# Shaping a helical minibinder for a TetR-type protein

The target is an HTH TetR-type domain-containing protein from Spirosomataceae. Its binding site is mostly helical, with hydrophobic side chains lying among charged and polar ones. Every structure and change in binding described here comes from computation, and none has been measured.

Target sequence: MPLIKTNKEEIIDTALNVFRENGYYNTSMSDLAKACGLQKGSFYHYFDSKEKMMSAVLDKVLSTLNAEVFPIADDMSISDRDRLQKLMLSIGEIMLQKSGGCIAANTSLETNGQSVIFRDTLKAIFDGWQNALQKIFSSQYPEGTSKRLAEQTVMEFEGAVMLSQLHSNDQYLKDVFVRTLAKMK

Starting binder, 71 residues: SPDRLSHAERLAHFAVEEVAAKEEVVAKRGGESAERFRELLERARAIKDAAEPGARAELRAMLDELVELAR

Predicted starting complex, target first:
Amino acid sequence: MPLIKTNKEEIIDTALNVFRENGYYNTSMSDLAKACGLQKGSFYHYFDSKEKMMSAVLDKVLSTLNAEVFPIADDMSISDRDRLQKLMLSIGEIMLQKSGGCIAANTSLETNGQSVIFRDTLKAIFDGWQNALQKIFSSQYPEGTSKRLAEQTVMEFEGAVMLSQLHSNDQYLKDVFVRTLAKMK
Amino acid sequence: SPDRLSHAERLAHFAVEEVAAKEEVVAKRGGESAERFRELLERARAIKDAAEPGARAELRAMLDELVELAR
């Protein structure tokens, strides 16, 4: 049976892919409706603004991270080094846009200084990522060092994504990946 | 510039090369595990364009097994 009554979740998944491909700034409500296979009026019954659509998308990103990614930090069936590697790969799969950049970071920068309904969700995404990293690093480092390494990793990963995209050169991202992983023996 | 890998694809390939550093250790163990490791490593390196989600999923599954074999 076709789902012409279209599950709100299916609309969110489609929008996630559109935002991942084109970014928040360059995506219109018309683009979103078209991608969902909906006429504009029908689409607007589900979401009546780009801000509300992005809020739902980022809530989905956070929900996926909480369910499938951040728990990697607690997976005692694999080594702490393997947990770190798996976490970095899974963050990349969820957050990186096909055209480059990170959906959460790009959206945070695009909306800096604006009062947007999804700002707490953006914070929770980055806080959860940092907390997962800190948990992994704590297996080999004291609490203060683990916290600083987690913060450093998030900052370097995002910086390397930006520089790799800017220069069309994956060495920045490779260096951060290798350097971060080398911190776990 | 034609077909560029996404950052997610690049990360997966970086991870393959990190586990490849254990090839000699795994080879010294010998047996079916060593043969499987070499086969998977060769196959993982052969995936040149992991732009499709299916290709990324396949690469991630091979990487998981490579890591397990290298334990």

The binder meets the site with helices 1 and 3. On helix 1, L11, F14 and A15 rest against a surface that includes target L89, L173 and F177, while E18 pairs with target R81. On helix 3, R56 and R60 lie near target E93 and S90, and V67 meets target D82.

Each trial mutates the baseline, meaning the best design so far, and is compared with it.

## The hydrophobic patch and its charged rim

Trial 1. What happens with R10F, A15L and E18T together?

Prediction: They are expected to reduce affinity greatly, and the baseline stays. Originally, binder R10 lies against target D170, A15 fits against target Q85, L89 and F177, and E18 forms a salt bridge with target R81. The variant has no reliable bound structure, so its contacts are unknown. Leucine may crowd the space alanine fills, and the other mutations remove charges that complement the target, but these effects cannot be separated.

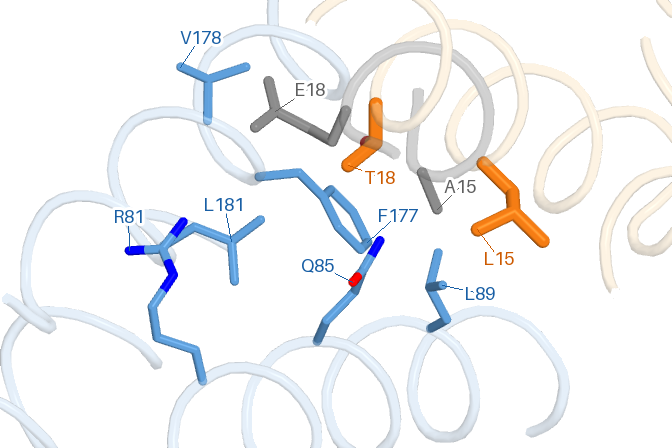
Binder A15L and E18T near target R81, Q85, L89 and F177, with old side chains gray, new ones orange and target residues blue. The close-ups each come from a single predicted structure, whose polar contacts are dashed; a bond that most other predictions lack is treated as absent in the text.

Trial 2. How does the binder respond to L11Y, E18D and R56F?

Prediction: Binding is predicted to be severely impaired, and the set is dropped. Binder L11 sits against target F157, L173 and F177, a nonpolar setting that may not accommodate tyrosine's bulk and hydroxyl. Aspartate keeps the charge of E18 with less reach, and phenylalanine cannot replace the salt bridge from binder R56 to target E93. The model cannot place this variant with confidence, so each explanation is tentative.

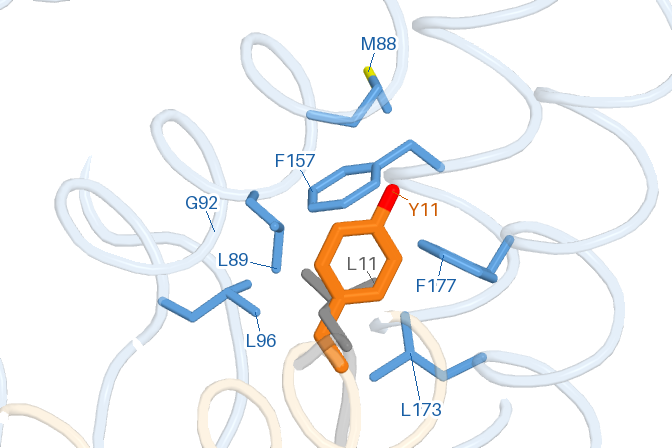
Binder L11Y among target L89, F157, L173 and F177.

Trial 3. What does E18M do on its own?

Prediction: It is expected to reduce affinity, so E18 stays. The binder's glutamate pairs with target R81 and touches target V178. Methionine has a similar length and could offer nonpolar contact, but it carries no charge. Although the variant's placement is uncertain, the result suggests that the salt bridge matters.

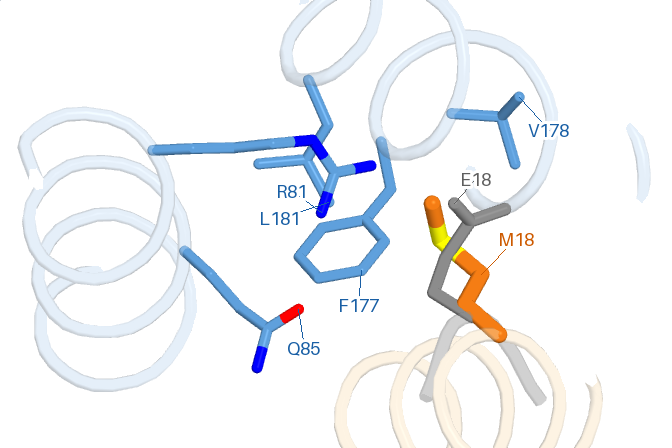
Binder E18M beside target R81, F177 and V178.

Trial 4. What follows from L11R, R56E and R60Y?

Prediction: A large loss of affinity is expected, and none is kept. No dependable complex emerges. L11R would put a charge into the target's hydrophobic patch, and R56E would face target E93 with a like charge. R60Y replaces an arginine that lies on target L89 and hydrogen-bonds to target S90. Any or all could be responsible.

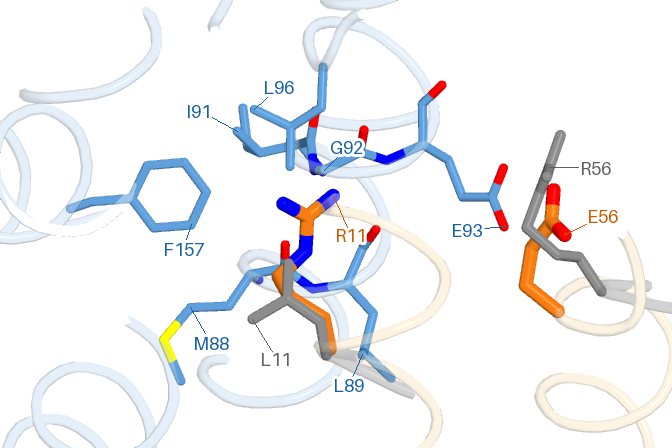
Binder L11R and R56E near target L89, E93 and F157, with the variant laid onto the earlier design's pose.

Trial 5. How does R60Q fare alone?

Prediction: This mutation is predicted to impair binding sharply, so R60 remains. Glutamine can still form hydrogen bonds, but it is shorter and neutral. Arginine's length may be what lets it both cover target L89 and reach target S90, and its charge suits nearby target E93. The variant gives no trustworthy structure to check this against.

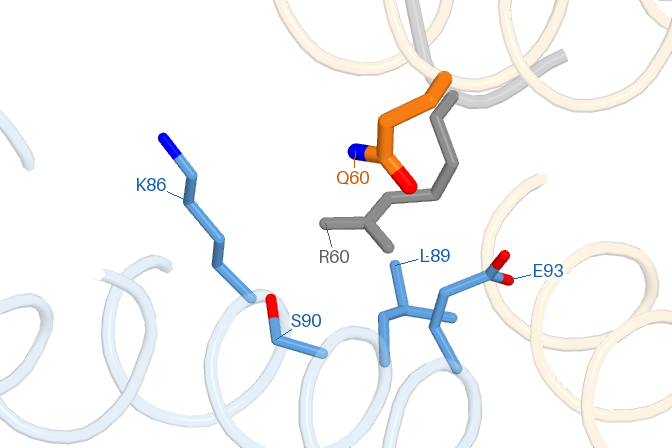
Binder R60Q near target L89, S90 and E93.

Trial 6. What if the charge at binder position 18 is reversed with E18R?

Prediction: Affinity is expected to fall steeply, and the mutation is discarded. A positive side chain replaces the partner of target R81, and the binding mode becomes uncertain. The predicted loss exceeds that of E18M, as would be expected if methionine removes an attraction and arginine also adds repulsion.

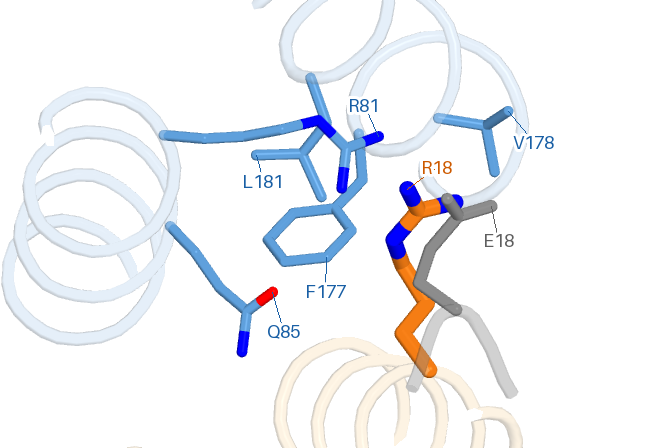
Binder E18R near target R81, Q85 and F177.

Trial 7. What is the effect of A12N, F14L and E18A?

Prediction: Together they are predicted to impair binding heavily, leaving the baseline unchanged. Binder A12 only grazes target L89, whereas F14 spreads across target D170, L173, K174 and F177. Leucine would probably cover less of that surface, and E18A gives up the salt bridge to target R81. With no convincing complex, the blame cannot be divided.

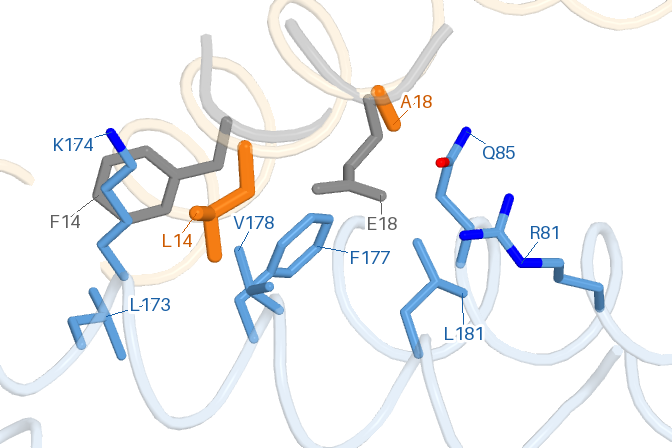
Binder F14L and E18A near target R81, L173, K174 and F177, with the variant superimposed on the earlier design's pose.

Trial 8. What comes of R4L, R10V and R60E?

Prediction: The combination is expected to reduce affinity greatly and is not retained. Binder R4 has no lasting target contact, R10 touches target D170, and R60 engages target L89 and S90. The variant cannot be positioned reliably. Given trial 5, losing R60 could be enough, especially with a glutamate placed near target E93, but the other mutations may contribute.

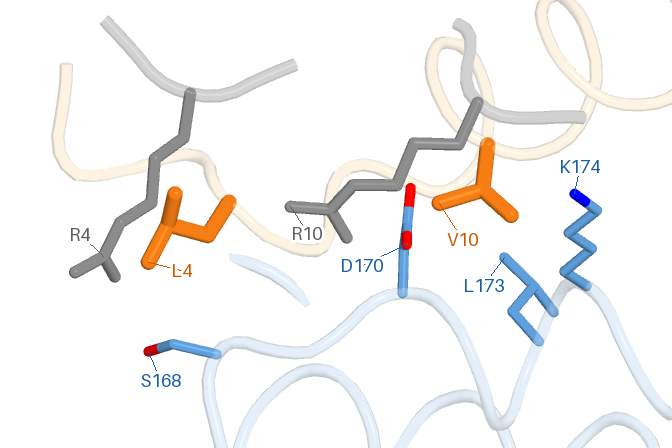
Binder R4L and R10V, with target S168, D170, L173 and K174, on the earlier design's pose.

## The start of helix 1 and contacts across the site

Trial 9. What does H7Q change?

Prediction: It is expected to enhance affinity, and it enters the baseline. Binder H7 rests against target L96, V161 and L173. Glutamine keeps the L173 contact and hydrogen-bonds to the backbone of V161. Its flexible amide may suit this spot better than a ring, enough to offset losing the contact with L96 and that between binder A8 and target E93.

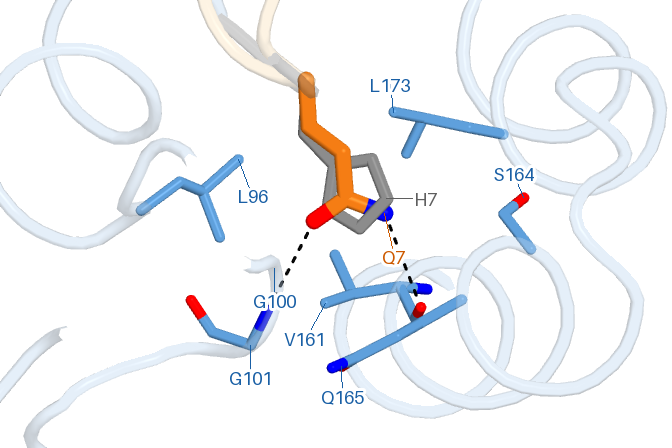
Binder H7Q near target L96, V161 and L173.

Trial 10. What about R4Q?

Prediction: Affinity is expected to stay about the same, so the baseline keeps R4. Neither side chain makes a steady target contact from this binder loop. A salt bridge appears elsewhere, between binder E17 and target K174, without a clear benefit.

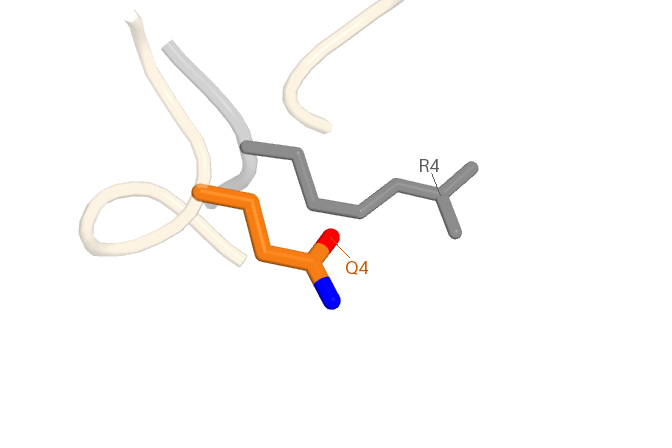
Binder R4Q, with no target residue close enough to draw.

Trial 11. How do Q7R, F14W and R56H act together?

Prediction: They are predicted to improve binding, and all are carried forward. Binder R7 gives up the backbone hydrogen bond to target V161, but forms a salt bridge with target D170 and lies against Q165 and L173. W14 keeps phenylalanine's contacts with target L173, K174 and F177, and its larger ring also reaches D170. Binder R56 only brushes target E93 in this baseline, whereas H56 rests against it and forms a hydrogen bond.

Elsewhere, binder L11 trades target F157 for L89, binder A8 regains target E93, and binder E17 pairs with target K174. Each mutation has a plausible benefit, but none is tested alone.

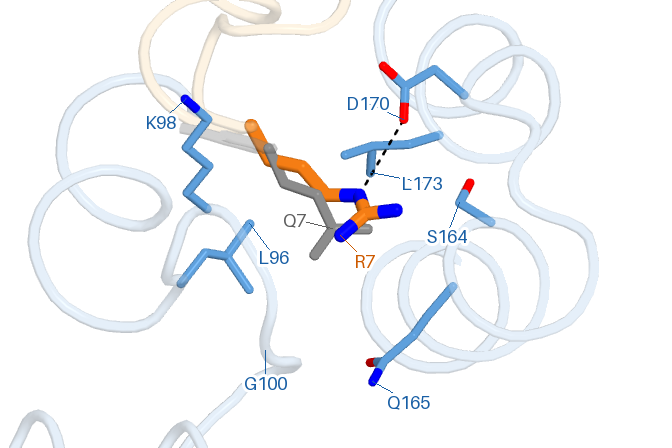
Binder Q7R near target Q165, D170 and L173.

Trial 12. What results from R4Q, R10K and V67I?

Prediction: Enhanced affinity is expected, and this variant becomes the baseline. Binder R4 only skims target K98, and Q4 has no steady partner. K10 preserves the salt bridge that R10 makes to target D170 in the preceding design. Binder V67 has marginal contact with target D82 and Q85, while the larger isoleucine settles against target I78, D82 and K86.

Along helix 1, A15 gains a backbone hydrogen bond to target Q85, E18 touches target F177, and K22 pairs with target D82, though L11 loses target L89. Fuller packing at position 67 is a reasonable explanation, but it is not isolated.

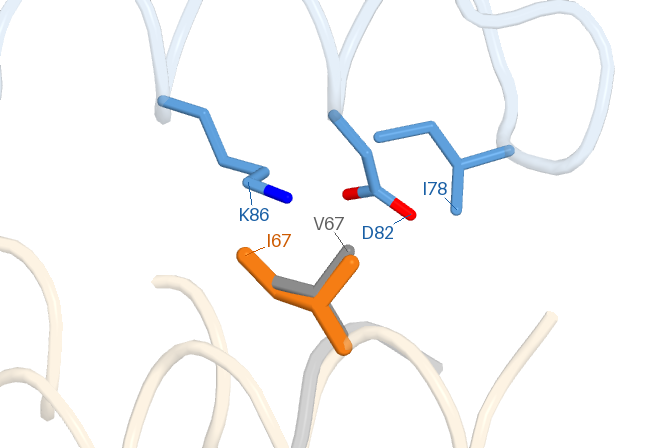
Binder V67I against target I78, D82 and K86, with the old binder laid onto the new pose.

Trial 13. Does P2Y make a difference?

Prediction: It is predicted to improve binding and joins the baseline. Neither proline nor tyrosine makes steady contact with the target from this loop. Binder R7 gains a contact with target S164, and binder S6 loses one with target K98. These small shifts do not clearly explain the result.

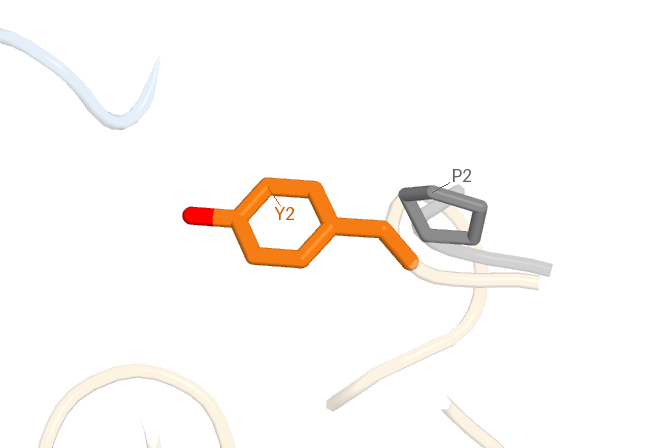
Binder P2Y, with no target residue near enough to be shown.

## Helix 3 and the target's acidic edge

Trial 14. What happens with R60A, D64S and I67R?

Prediction: A large reduction in affinity is expected, so the baseline holds. By now binder R60 lies on target L89, hydrogen-bonds to S90 and forms a salt bridge with E93. Alanine retains only a faint touch on L89. D64S removes a marginal contact with target K86. Binder R67 touches target D82 and hydrogen-bonds to Q85, but loses isoleucine's packing against I78 and K86.

Helix 1 also loses contacts, including binder L11 with target L173, although binder E17 pairs with target K174. Losing R60 is a likely contributor, in line with trial 5.

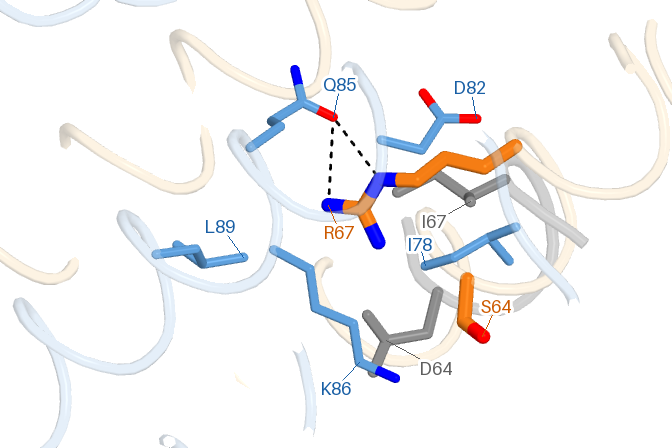
Binder I67R and D64S near target I78, D82, Q85 and K86.

Trial 15. How do E18Y, R60A and R71Q fare?

Prediction: They are predicted to impair binding severely and are set aside. Binder E18 pairs with target R81 and touches F177 and L181, while binder R71 only grazes target S77 and I78. The new contacts cannot be modelled with confidence. Removing both E18 and R60, each sensitive to single mutations, probably accounts for much of the loss.

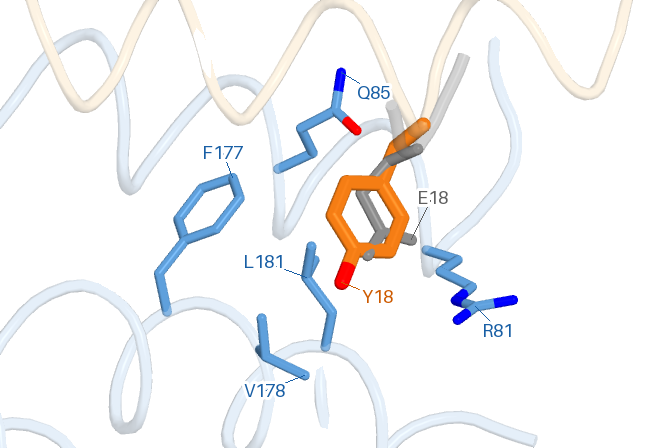
Binder E18Y near target R81, F177 and L181.

Trial 16. What does E68Q do?

Prediction: It is expected to leave affinity essentially unchanged, and E68 stays. Glutamine removes a like-charge pairing with target D75 and forms a hydrogen bond to target S77. Both look favorable, but such interactions may count for little at the edge of a site, where water can compete.

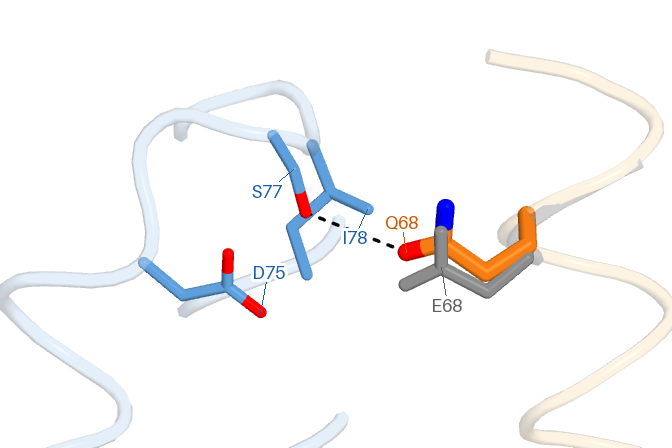
Binder E68Q near target D75, S77 and I78.

## What the target asks of a binder

The best design comes from trial 13 and is predicted to bind far better than the start, with a confidently modelled interface. It carries P2Y, R4Q, H7R, R10K, F14W, R56H and V67I.

Final binder: SYDQLSRAEKLAHWAVEEVAAKEEVVAKRGGESAERFRELLERARAIKDAAEPGAHAELRAMLDELIELAR

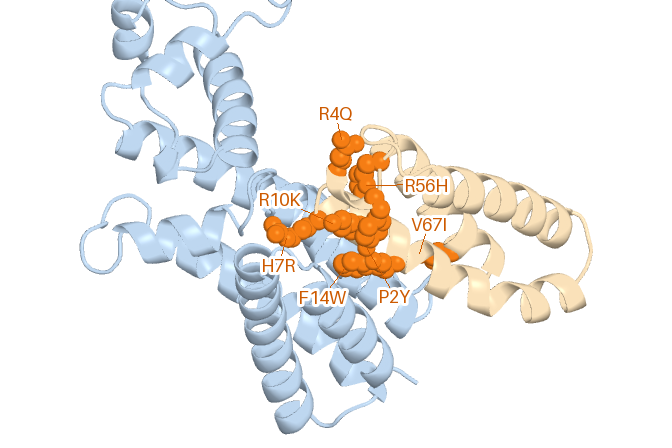
The final complex, with the target pale blue, the binder pale orange and side chains that differ from the start as orange spheres.

The predictions most clearly favor glutamate at binder position 18, facing target R81, and arginine at 60, spanning target L89, S90 and E93. Every variant that replaces either is predicted to bind less well, including the single mutants.

Between them, the favored design covers target L173 and F177 with leucine at binder position 11 and a large aromatic at 14, and keeps a small alanine at 15 against target Q85 and L89. Around this core it places positive side chains at 7 and 10 by target D170, lysine at 22 by target D82, a hydrogen-bonding histidine at 56 by target E93, and isoleucine at 67 against target I78. These preferences rest on combined mutations or modelled contacts and are less certain. Tyrosine at 2 is favored for no evident reason.

The predictions argue against removing or reversing the charges at binder positions 18 and 60. More tentatively, they discourage bulky polar or charged residues at 11, a smaller side chain at 14 and a larger one at 15. Neutralizing peripheral charges at 4 or 68 offers little predicted gain on its own.